# Mutating an antibody Fv against the curli assembly protein CsgC

A site built largely from β-strands poses an awkward chemical problem. Charged, polar and nonpolar side chains lie close together, so a binder that covers a hydrophobic patch may also strip water from the groups beside it. The target here, the curli assembly protein CsgC from Methylobacterium, presents such strands along with their connecting loops.

Target sequence: MPSLTVDPPVLCRVVESRSAETTRLALRVEAPRGTAGRYSLVVRKSDPAGTATMQQGGGFDLAPGETRDVGNLTVSVLPNGQLRIDASVLIDGRKINCGHISIYDL

Starting antibody Fv: VH: QVQLVQSGAEVKKPGASVKVSCKASGYTFTYYGMHWVRQAPGQGLEWMGWIYIGAGTPNYAQKVQGRVTMTADTSTSTAYMDLRSLRSDDTAVYYCARDDHEIGGFVWGQGTTVTVSS VL: DIVMTQTPLSLSVTPGQPASISCKSSQSLLWSVGITMLYWYLQKPGQPPQLLIYEVSNRFSGVPDRFSGSGSGTDFTLKISRVEAEDVGIYYCMQDLEAPVTFGQGTKVEIK

Co-folded model of the target and the binder:
């Protein structure tokens, strides 16, 4: 529904931190204005060991100007594996996509 | 505990205006939007619009566009719906509602009956 | 806009008999894996709607287990395994995926 020009209620992205055998994925949300909502973080792994889907979701309340990792998942990915990350937030009927794909090259 | 407490019943003549209030408690008012839904006698639920409290930006259903104003007073945690140029088919129970960010769906106020009769 | 279509619009049930209400959406209500934004409400006379089922199949706190929800995609069902006198009212399905929030037309359940 187009109406008024409105800044997005939040900005979101997936932050990846690799260690030797695992990757930690965080769904980072910035709320310029105070905002509550729901998040969903779904990670699909595909590597030589097979495929798996891991998911996390929940509500959040963020103060004005707050940045928070509202979701966190840790995965093990073998060499030549791929993570497909589907991350989004939902705020009063507005879906905001935050996901990306990571490819492991070992 | 989230509560939405609405103003009392109103009787109006065609052409008048009505302003319904909805006082919120038990949560951070400016973090949530407020929806307005009405129900004419013997009819279903009709979404009227919502307001992003923090930004003060309303979005109205097409059917009531031009006749409705949704506002909020953050100092009193109170949302308002002002419906102008009332017609007999505006006779309804008017609800305020907030989205539940744990499970979704609405948390509803108790409703305000507005009767428009000549 | 997502159109929600309920059938039947009226249902007269002998106490102790089952009831079934269908709700169809004009498009998928899937938000995320395992999360479909479909809700069932009961509205008793003079009261606001009260939540029965959230996200297709989850009973809200305090809702008797004779109420169950099912479905996927665009087709959803509310079942009452044994209708009791207190179940009389109007049942609504609601989608909460995108604005405008939309409702089915309602199904009036009566005891005959």
């Amino acid at each position: 529904m187009p109406s008024l020009t409105v800044d997005p209620p939040v900005l979101c992205r997936v932050v990846e931190s690799r260690s030797a055998e695992t990757t930690r994925l965080a769904l980072r949300v910035e709320a310029p204005r105070g905002t509550a909502g729901r998040y969903s973080l779904v990670v699909r792994k595909s590597d030589p060991a097979g495929t798996a889907t891991m998911q996390q979701g929940g509500g959040f309340d963020l103060a004005p100007g707050e940045t928070r990792d509202v979701g966190n998942l840790t995965v093990s990915v073998l060499p030549n594996g791929q993570l497909r990350i589907d991350a989004s937030v939902l705020i009063d009927g507005r879906k905001i996509n935050c996901g990306h794909i990571s490819i492991y090259d070992l | 505990q989230v509560q939405l407490v609405q103003s009392g019943a109103e009787v109006k003549k065609p052409g008048a205006s009505v302003k319904v209030s909805c006082k919120a408690s038990g949560y951070t008012f400016t973090y949530y939007g407020m929806h307005w839904v009405r129900q004419a006698p013997g009819q279903g639920l009709e979404w009227m619009g919502w307001i992003y409290i923090g930004a003060g930006t309303p979005n109205y259903a097409q059917k009531v566009q031009g006749r409705v104003t949704m506002t909020a007073d953050t100092s009193t945690s109170t949302a308002y719906m002002d419906l102008r140029s009332l017609r007999s088919d505006d006779t309804a129970v008017y609800y305020c509602a907030r989205d539940d960010h744990e499970i979704g769906g609405f948390v509803w106020g108790q409703g305000t009956t507005v009767t428009v009769s000549s | 806009d997502i159109v929600m279509t309920q059938t039947p619009l009226s249902l007269s049930v002998t106490p102790g008999q089952p009831a079934s209400i269908s709700c169809k959406s004009s498009q998928s209500l899937l938000w995320s894996v395992g999360i479909t934004m479909l809700y069932w409400y009961l509205q008793k006379p003079g009261q606001p709607p009260q939540l029965l089922i959230y996200e297709v199949s989850n009973r809200f706190s305090g809702v008797p287990d004779r109420f169950s929800g099912s479905g996927s995609g665009t087709d959803f069902t509310l079942k009452i395994s044994r209708v009791e006198a207190e179940d009389v009212g109007i049942y609504y399905c609601m989608q909460d995926l995108e604005a405008p929030v939309t409702f089915g037309q309602g199904t009036k359940v009566e005891i005959k």

Every structure and binding outcome below is a computational prediction, and none has been measured. Numbering is sequential along each chain and follows no antibody scheme. Binder residues are marked VH or VL, and unmarked residues belong to the target. Each step mutates the parent sequence, meaning the best design so far.

Step 1. The mutations are VH D99T and VH H101K, both in CDR-H3, and predicted binding improves. VH Asp99 sits near the like charge of Asp92, whereas threonine hydrogen-bonds to that carboxylate, as VH His35 now does too. VH Lys101 keeps the histidine's contact with Ala36 and trades Gly37 for Asp61. Relief of charge repulsion is a likely contributor, though neither mutation is tested alone. Both are carried forward.

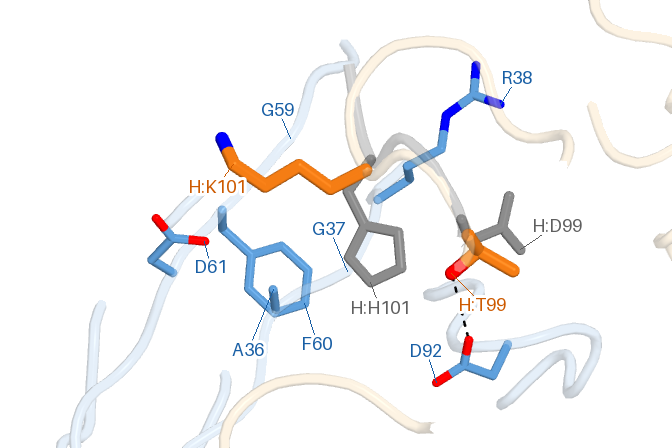
VH H101K and VH D99T near Ala36, Gly37, Asp61 and Asp92, with old side chains gray, new ones orange and target residues blue. The close-ups each come from a single predicted structure, whose polar contacts are dashed; the text follows the consensus of the predictions, so the two can differ.

Step 2. The predicted affinity conferred by VH H35V and VL S32I falls far below that of the parent sequence, which is kept. In the parent, VH His35 hydrogen-bonds to Asp92 and VL Ser32 to Ser40. The variant cannot be placed reliably on the target, but neither hydrocarbon side chain could form those bonds, which may explain the loss.

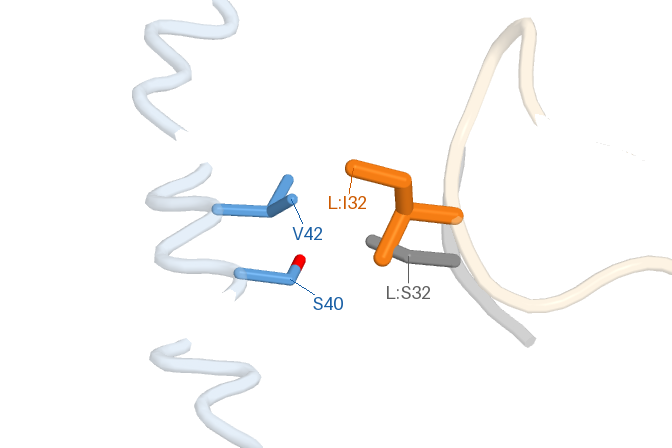
VL S32I beside target Ser40 and Val42.

Step 3. Once VH H35N and VH G104E are introduced, the modelled interaction weakens sharply, and both are discarded. No dependable complex emerges. Asparagine is polar but may be too short to replace VH His35 at Asp92. VH Gly104 only grazes Arg38, and although glutamate offers a complementary charge, CDR-H3 may need glycine's small size or flexibility.

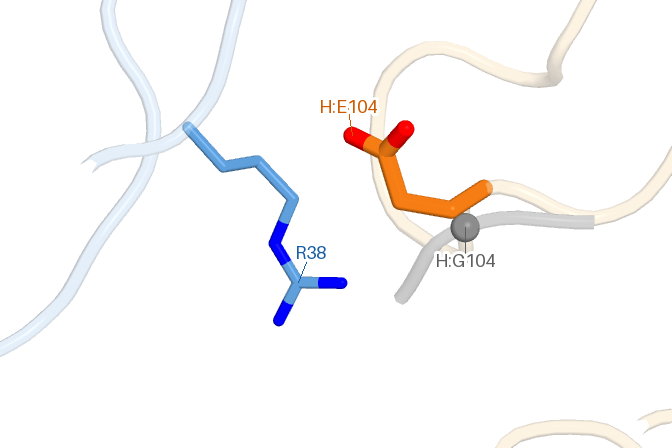
VH G104E with target Arg38.

Step 4. Against the parent sequence, VH G54Y with VH I103D is predicted to make a poorer binder, so the parent stays. In CDR-H2, VH Tyr54 rests against Arg33, which glycine scarcely reaches, but VH Ala55 loses its contact there. The backbone hydrogen bond to Arg38 passes from VH position 103 to VH Lys101, and VH His35 loses its bond to Asp92. These shifts seem to outweigh the added packing.

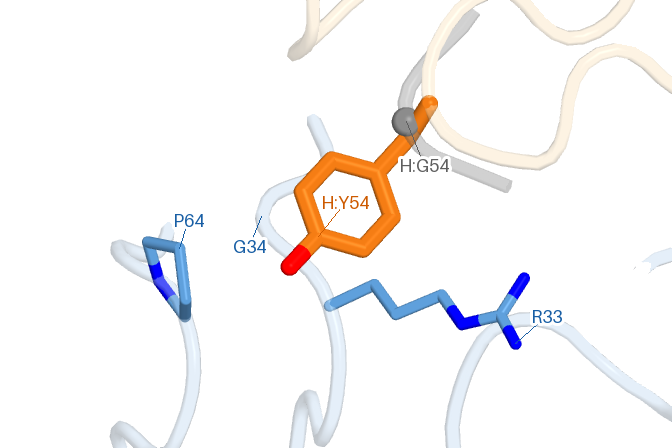
VH G54Y near target Arg33, Gly34 and Pro64.

Step 5. Here the mutations are VH T30N and VH K101Q: computed binding worsens, and neither is kept. VH position 30 just brushes Gly34 with either side chain. VH Gln101 lies against Ala36 and Gly37, as the original histidine does, and gives up lysine's contact with Asp61. Removing a positive charge beside that aspartate is a plausible cost.

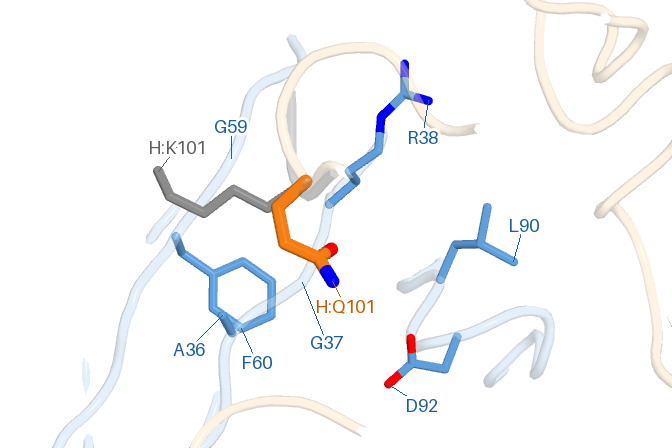
VH K101Q among target Ala36, Gly37, Arg38 and Phe60.

Step 6. The affinity expected from VH K101F and VL M37I trails that of the parent sequence, which stands. VH Phe101 spreads across Ala36, Gly37, Arg38, Ile91 and Asp92 but leaves Asp61, and VH Ile103 loses its backbone bond to Arg38. VL Ile37 meets Leu90 just as methionine does. Broader packing apparently fails to repay the lost polar interactions.

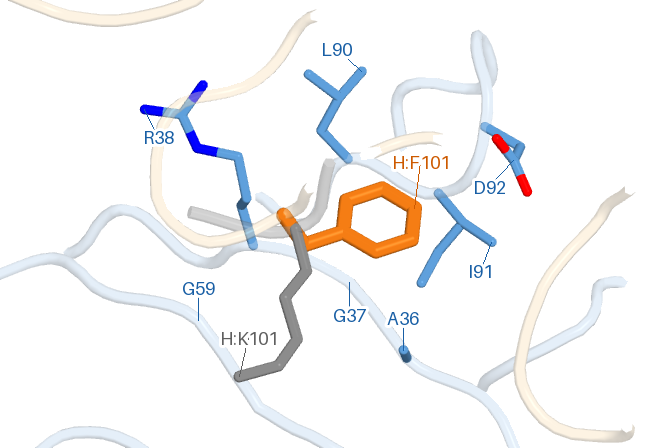
VH K101F with target Ala36, Gly37, Arg38, Ile91 and Asp92.

Step 7. With VH E102Q and VL S32Y in place, the predicted interaction weakens greatly, and the pair is dropped. VH Glu102 skims Arg38 and Gly59, while its replacement gains a backbone hydrogen bond to Arg38, and VH Lys101 forms a salt bridge with Asp61. However, VL Tyr32 leans on Asp86 and gives up serine's bond to Ser40. Given the gains on VH, a poor fit for the bulky ring is one possible explanation.

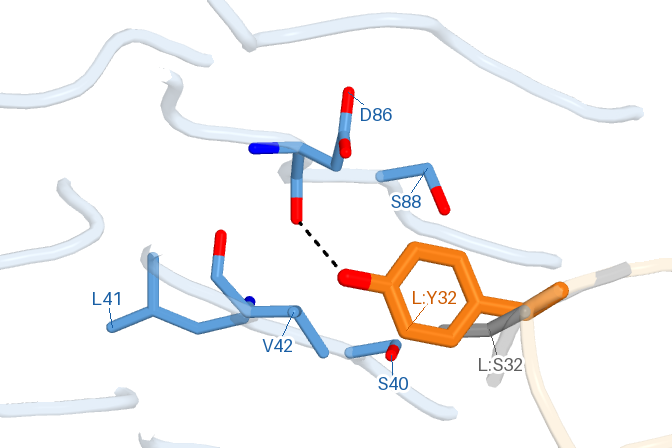
VL S32Y near target Ser40, Val42, Asp86 and Ser88.

Step 8. Relative to the parent sequence, VH K101I and VL E55Q are predicted to leave a far poorer binder, and neither is adopted. The variant's placement is uncertain. In the parent, VH Lys101 touches Ala36 and Asp61, and VL Glu55 of CDR-L2 forms a salt bridge with Arg38. Neutralizing both probably spoils the charge match on each side.

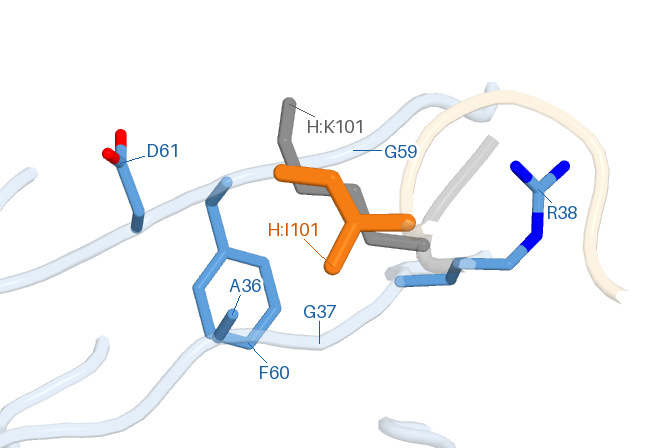
VH K101I beside target Ala36, Gly37, Arg38 and Asp61.

Step 9. This step pairs VH Y31K with VH Y52F, and modelled binding worsens severely, so the parent remains. VH Tyr31 in CDR-H1 covers Gly34, Thr35, Asp61, Leu62 and Ala63, and its backbone bonds to that of Ala36. VH Tyr52 rests on Pro9. There is no trustworthy structure for the variant, but a flexible lysine may substitute poorly for a broad ring, and the hydroxyl lost at VH position 52 could also matter.

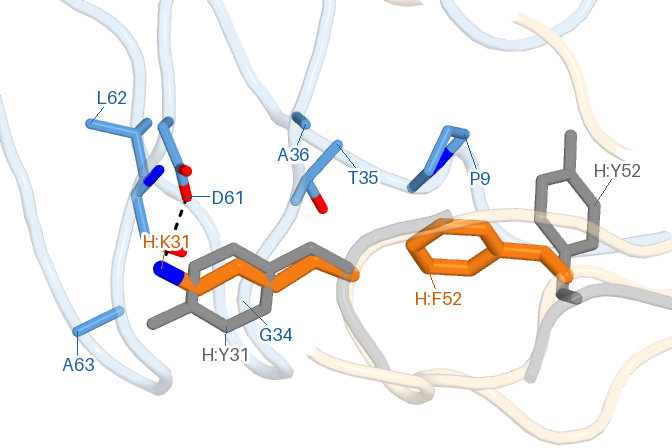
VH Y31K and VH Y52F with target Pro9, Gly34, Thr35, Asp61 and Leu62.

Step 10. The computed affinity with VH I103T and VL W31E lags far behind that of the parent sequence, which is retained. VL Trp31 in CDR-L1 lies across Arg38, Tyr39, Ser40, Val89, Leu90 and Lys95 and hydrogen-bonds to Ser88, while VH Ile103 makes a backbone bond to Arg38. The variant finds no well-defined binding mode, plausibly because glutamate cannot cover the strands as an indole ring does.

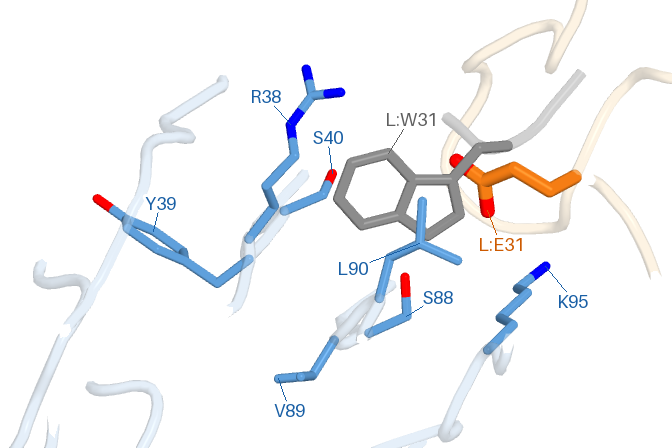
VL W31E, laid onto the earlier design's pose, near target Arg38, Ser40, Leu90 and Lys95.

Step 11. Once VH Y32K and VL W31Y are made, the predicted interaction becomes much weaker, and both are set aside. The new contacts cannot be read with confidence. VH Tyr32 sits against Ala36 in the parent, and lysine removes that ring. VL Tyr31 remains aromatic but is smaller than tryptophan and places its hydrogen-bond donor differently. Either mutation could be responsible.

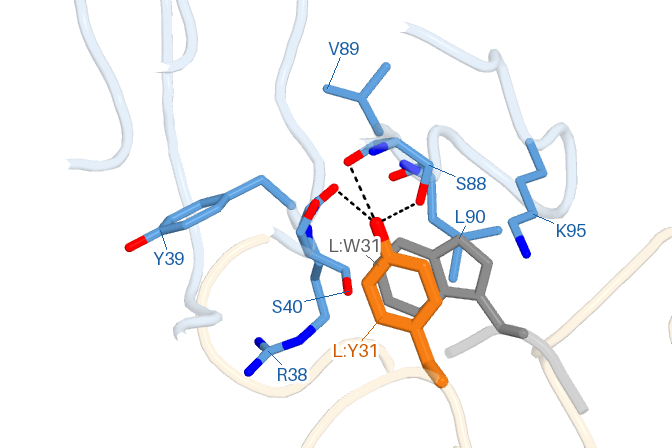
VL W31Y among target Tyr39, Ser40, Ser88 and Leu90.

Step 12. Compared with the parent sequence, VL S32R and VL A99T are expected to give a much poorer binder, so neither is kept. VL Arg32 hydrogen-bonds to Asn97 in place of Ser40. VL Thr99 only skims Asp92 and Gly93, much as alanine skims Gly93. VH Lys101 gains a salt bridge with Asp61 and VL Trp31 gains packing against Ser88, but VH His35 releases Asp92. The lost hydrogen bonds may matter more than these gains.

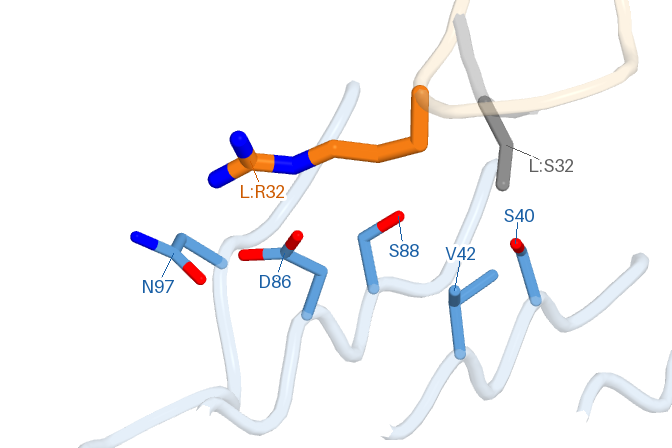
VL S32R with target Ser40, Asp86, Ser88 and Asn97.

Step 13. For VH Y31I together with VL M37W, predicted binding worsens greatly, and the parent stands. The variant has no reliable orientation on the target. Branched isoleucine may fail to reproduce the wide contact of VH Tyr31 around Thr35 and Leu62, and tryptophan may be too large where VL Met37 meets Leu90.

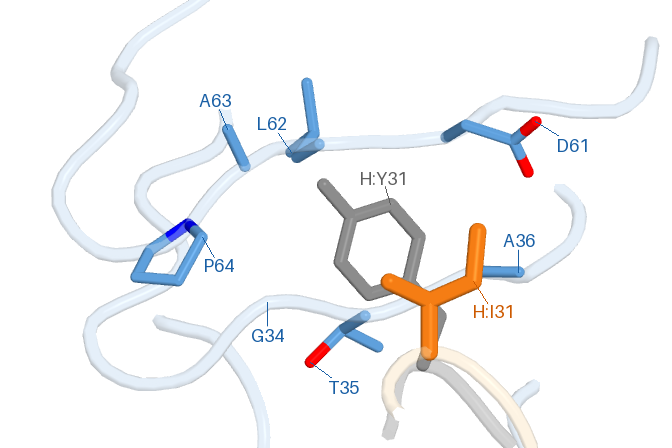
VH Y31I, laid onto the earlier design's pose, near target Gly34, Thr35, Asp61 and Pro64.

Step 14. The predicted affinity conferred by VH Y52D and VL M37E exceeds that of the parent sequence. VH Asp52 exchanges tyrosine's contact with Pro9 for a salt bridge to Arg94, against which VH Trp50 now packs too. VL Glu37 keeps methionine's contact with Leu90 and adds a salt bridge to Arg38. VH Ala55 loses Arg33 and VH Ile103 loses its backbone bond to Arg38, but pairing the arginines with carboxylates appears to be worth that price. Both mutations enter the parent sequence, with their separate contributions unknown.

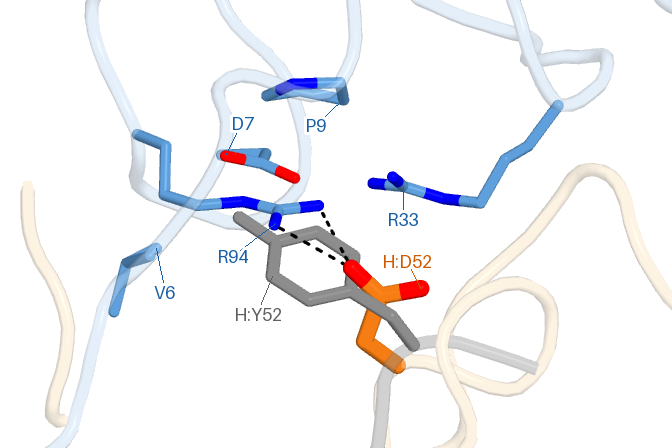
VH Y52D near target Pro9, Arg33 and Arg94.

Step 15. When VH T99E and VL W31F are added, the modelled interaction weakens steeply, and the new parent is kept. VH Thr99 hydrogen-bonds to Asp92, whereas glutamate bonds to that residue's backbone and returns a negative charge to its vicinity. VL Phe31 preserves much of tryptophan's packing and makes a backbone bond to Lys95, but loses the Arg38 contact and the Ser88 hydrogen bond. Renewed repulsion and the smaller ring may both contribute.

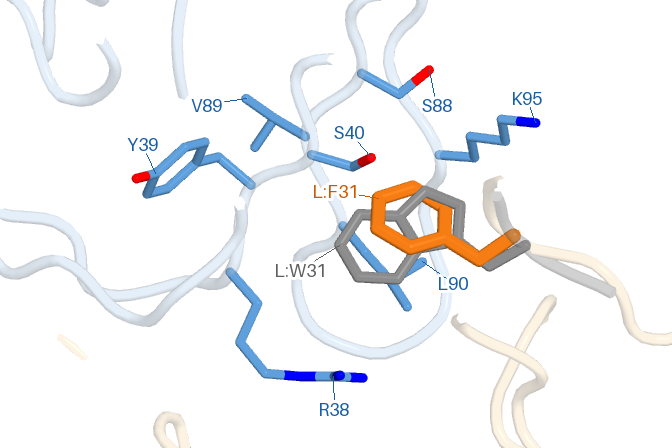
VL W31F with target Arg38, Ser88, Leu90 and Lys95.

Step 16. Against the current parent sequence, VH I103T and VL W31E are predicted to yield a far poorer binder, as in step 10, and are again discarded. No convincing complex forms in the model. VH Ile103 hardly contacts Arg38 in this parent, so suspicion falls mainly on losing the extensive contacts of VL Trp31, although the pair does not isolate it.

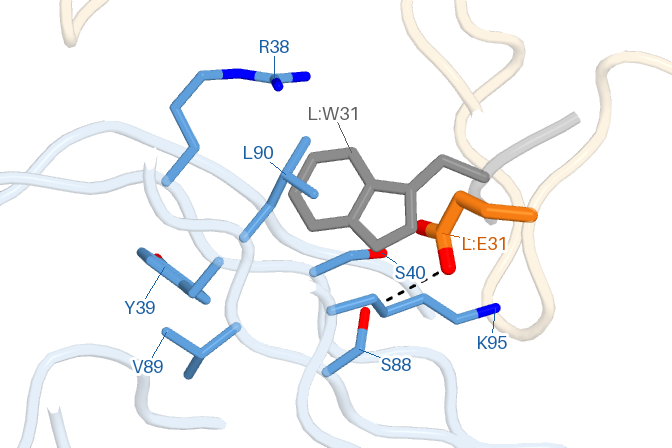
VL W31E beside target Arg38, Tyr39, Val89 and Lys95.

Step 17. The mutations are VH T30H and VL A99N, and computed binding improves. VH His30, like threonine, only grazes Gly34, so its contacts explain nothing. In CDR-L3, VL Ala99 shares a backbone hydrogen bond with Gly93 in this parent, and asparagine instead bonds to the backbone of Asp92. The amide may suit this loop better, but exchanging one bond for another does not clearly account for the gain. Both mutations are kept.

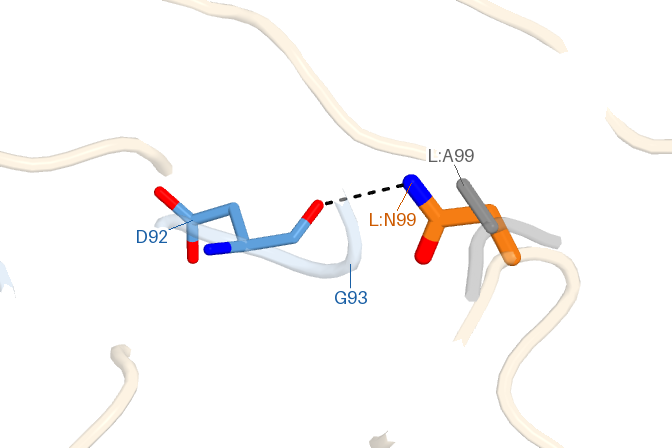
VL A99N beside target Asp92 and Gly93.

The best design overall is that of step 17, carrying VH T30H, Y52D, D99T and H101K with VL M37E and A99N. It is predicted to bind far better than the starting Fv, and its interface is modelled with confidence.

Final sequence: VH: QVQLVQSGAEVKKPGASVKVSCKASGYTFHYYGMHWVRQAPGQGLEWMGWIDIGAGTPNYAQKVQGRVTMTADTSTSTAYMDLRSLRSDDTAVYYCARTDKEIGGFVWGQGTTVTVSS VL: DIVMTQTPLSLSVTPGQPASISCKSSQSLLWSVGITELYWYLQKPGQPPQLLIYEVSNRFSGVPDRFSGSGSGTDFTLKISRVEAEDVGIYYCMQDLENPVTFGQGTKVEIK

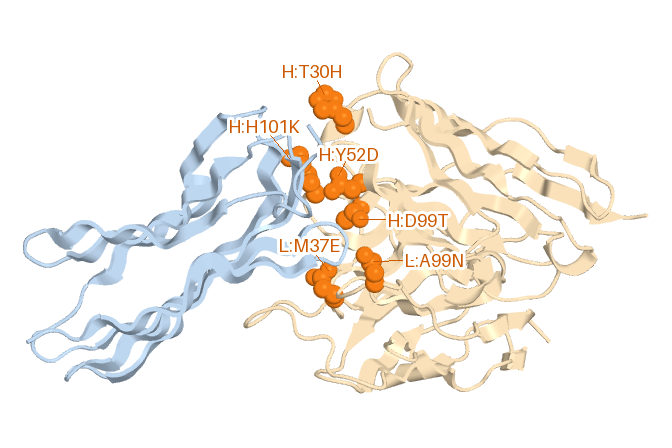
The whole final complex, with the target pale blue, the binder pale orange and side chains that differ from the start as orange spheres.

The predictions favor a binder that answers each of this site's main charges. Asp92 is best surrounded by neutral hydrogen-bond partners: VH His35, VH Thr99 and the VH Gly33 backbone, with VL Asn99 reaching its main chain. The arginines suit carboxylates, with VH Asp52 at Arg94, and VL Glu37 and VL Glu55 at Arg38, where VL Tyr39 adds a hydrogen bond. Beside Asp61, designs with lysine at VH position 101 fare best.

They also favor broad aromatic contacts, with VL Trp31 across the strands bearing Tyr39 and Leu90, and VH Tyr31 over Thr35 and Leu62. Next to the tryptophan, small, polar VL Ser32 suits Ser40. Because every mutation comes with a partner, these preferences remain inferences. On that footing, the models argue against an acid at VH position 99, bulk at VL position 32, replacing either of those aromatic residues, and adding packing at the expense of well-matched charges and hydrogen bonds.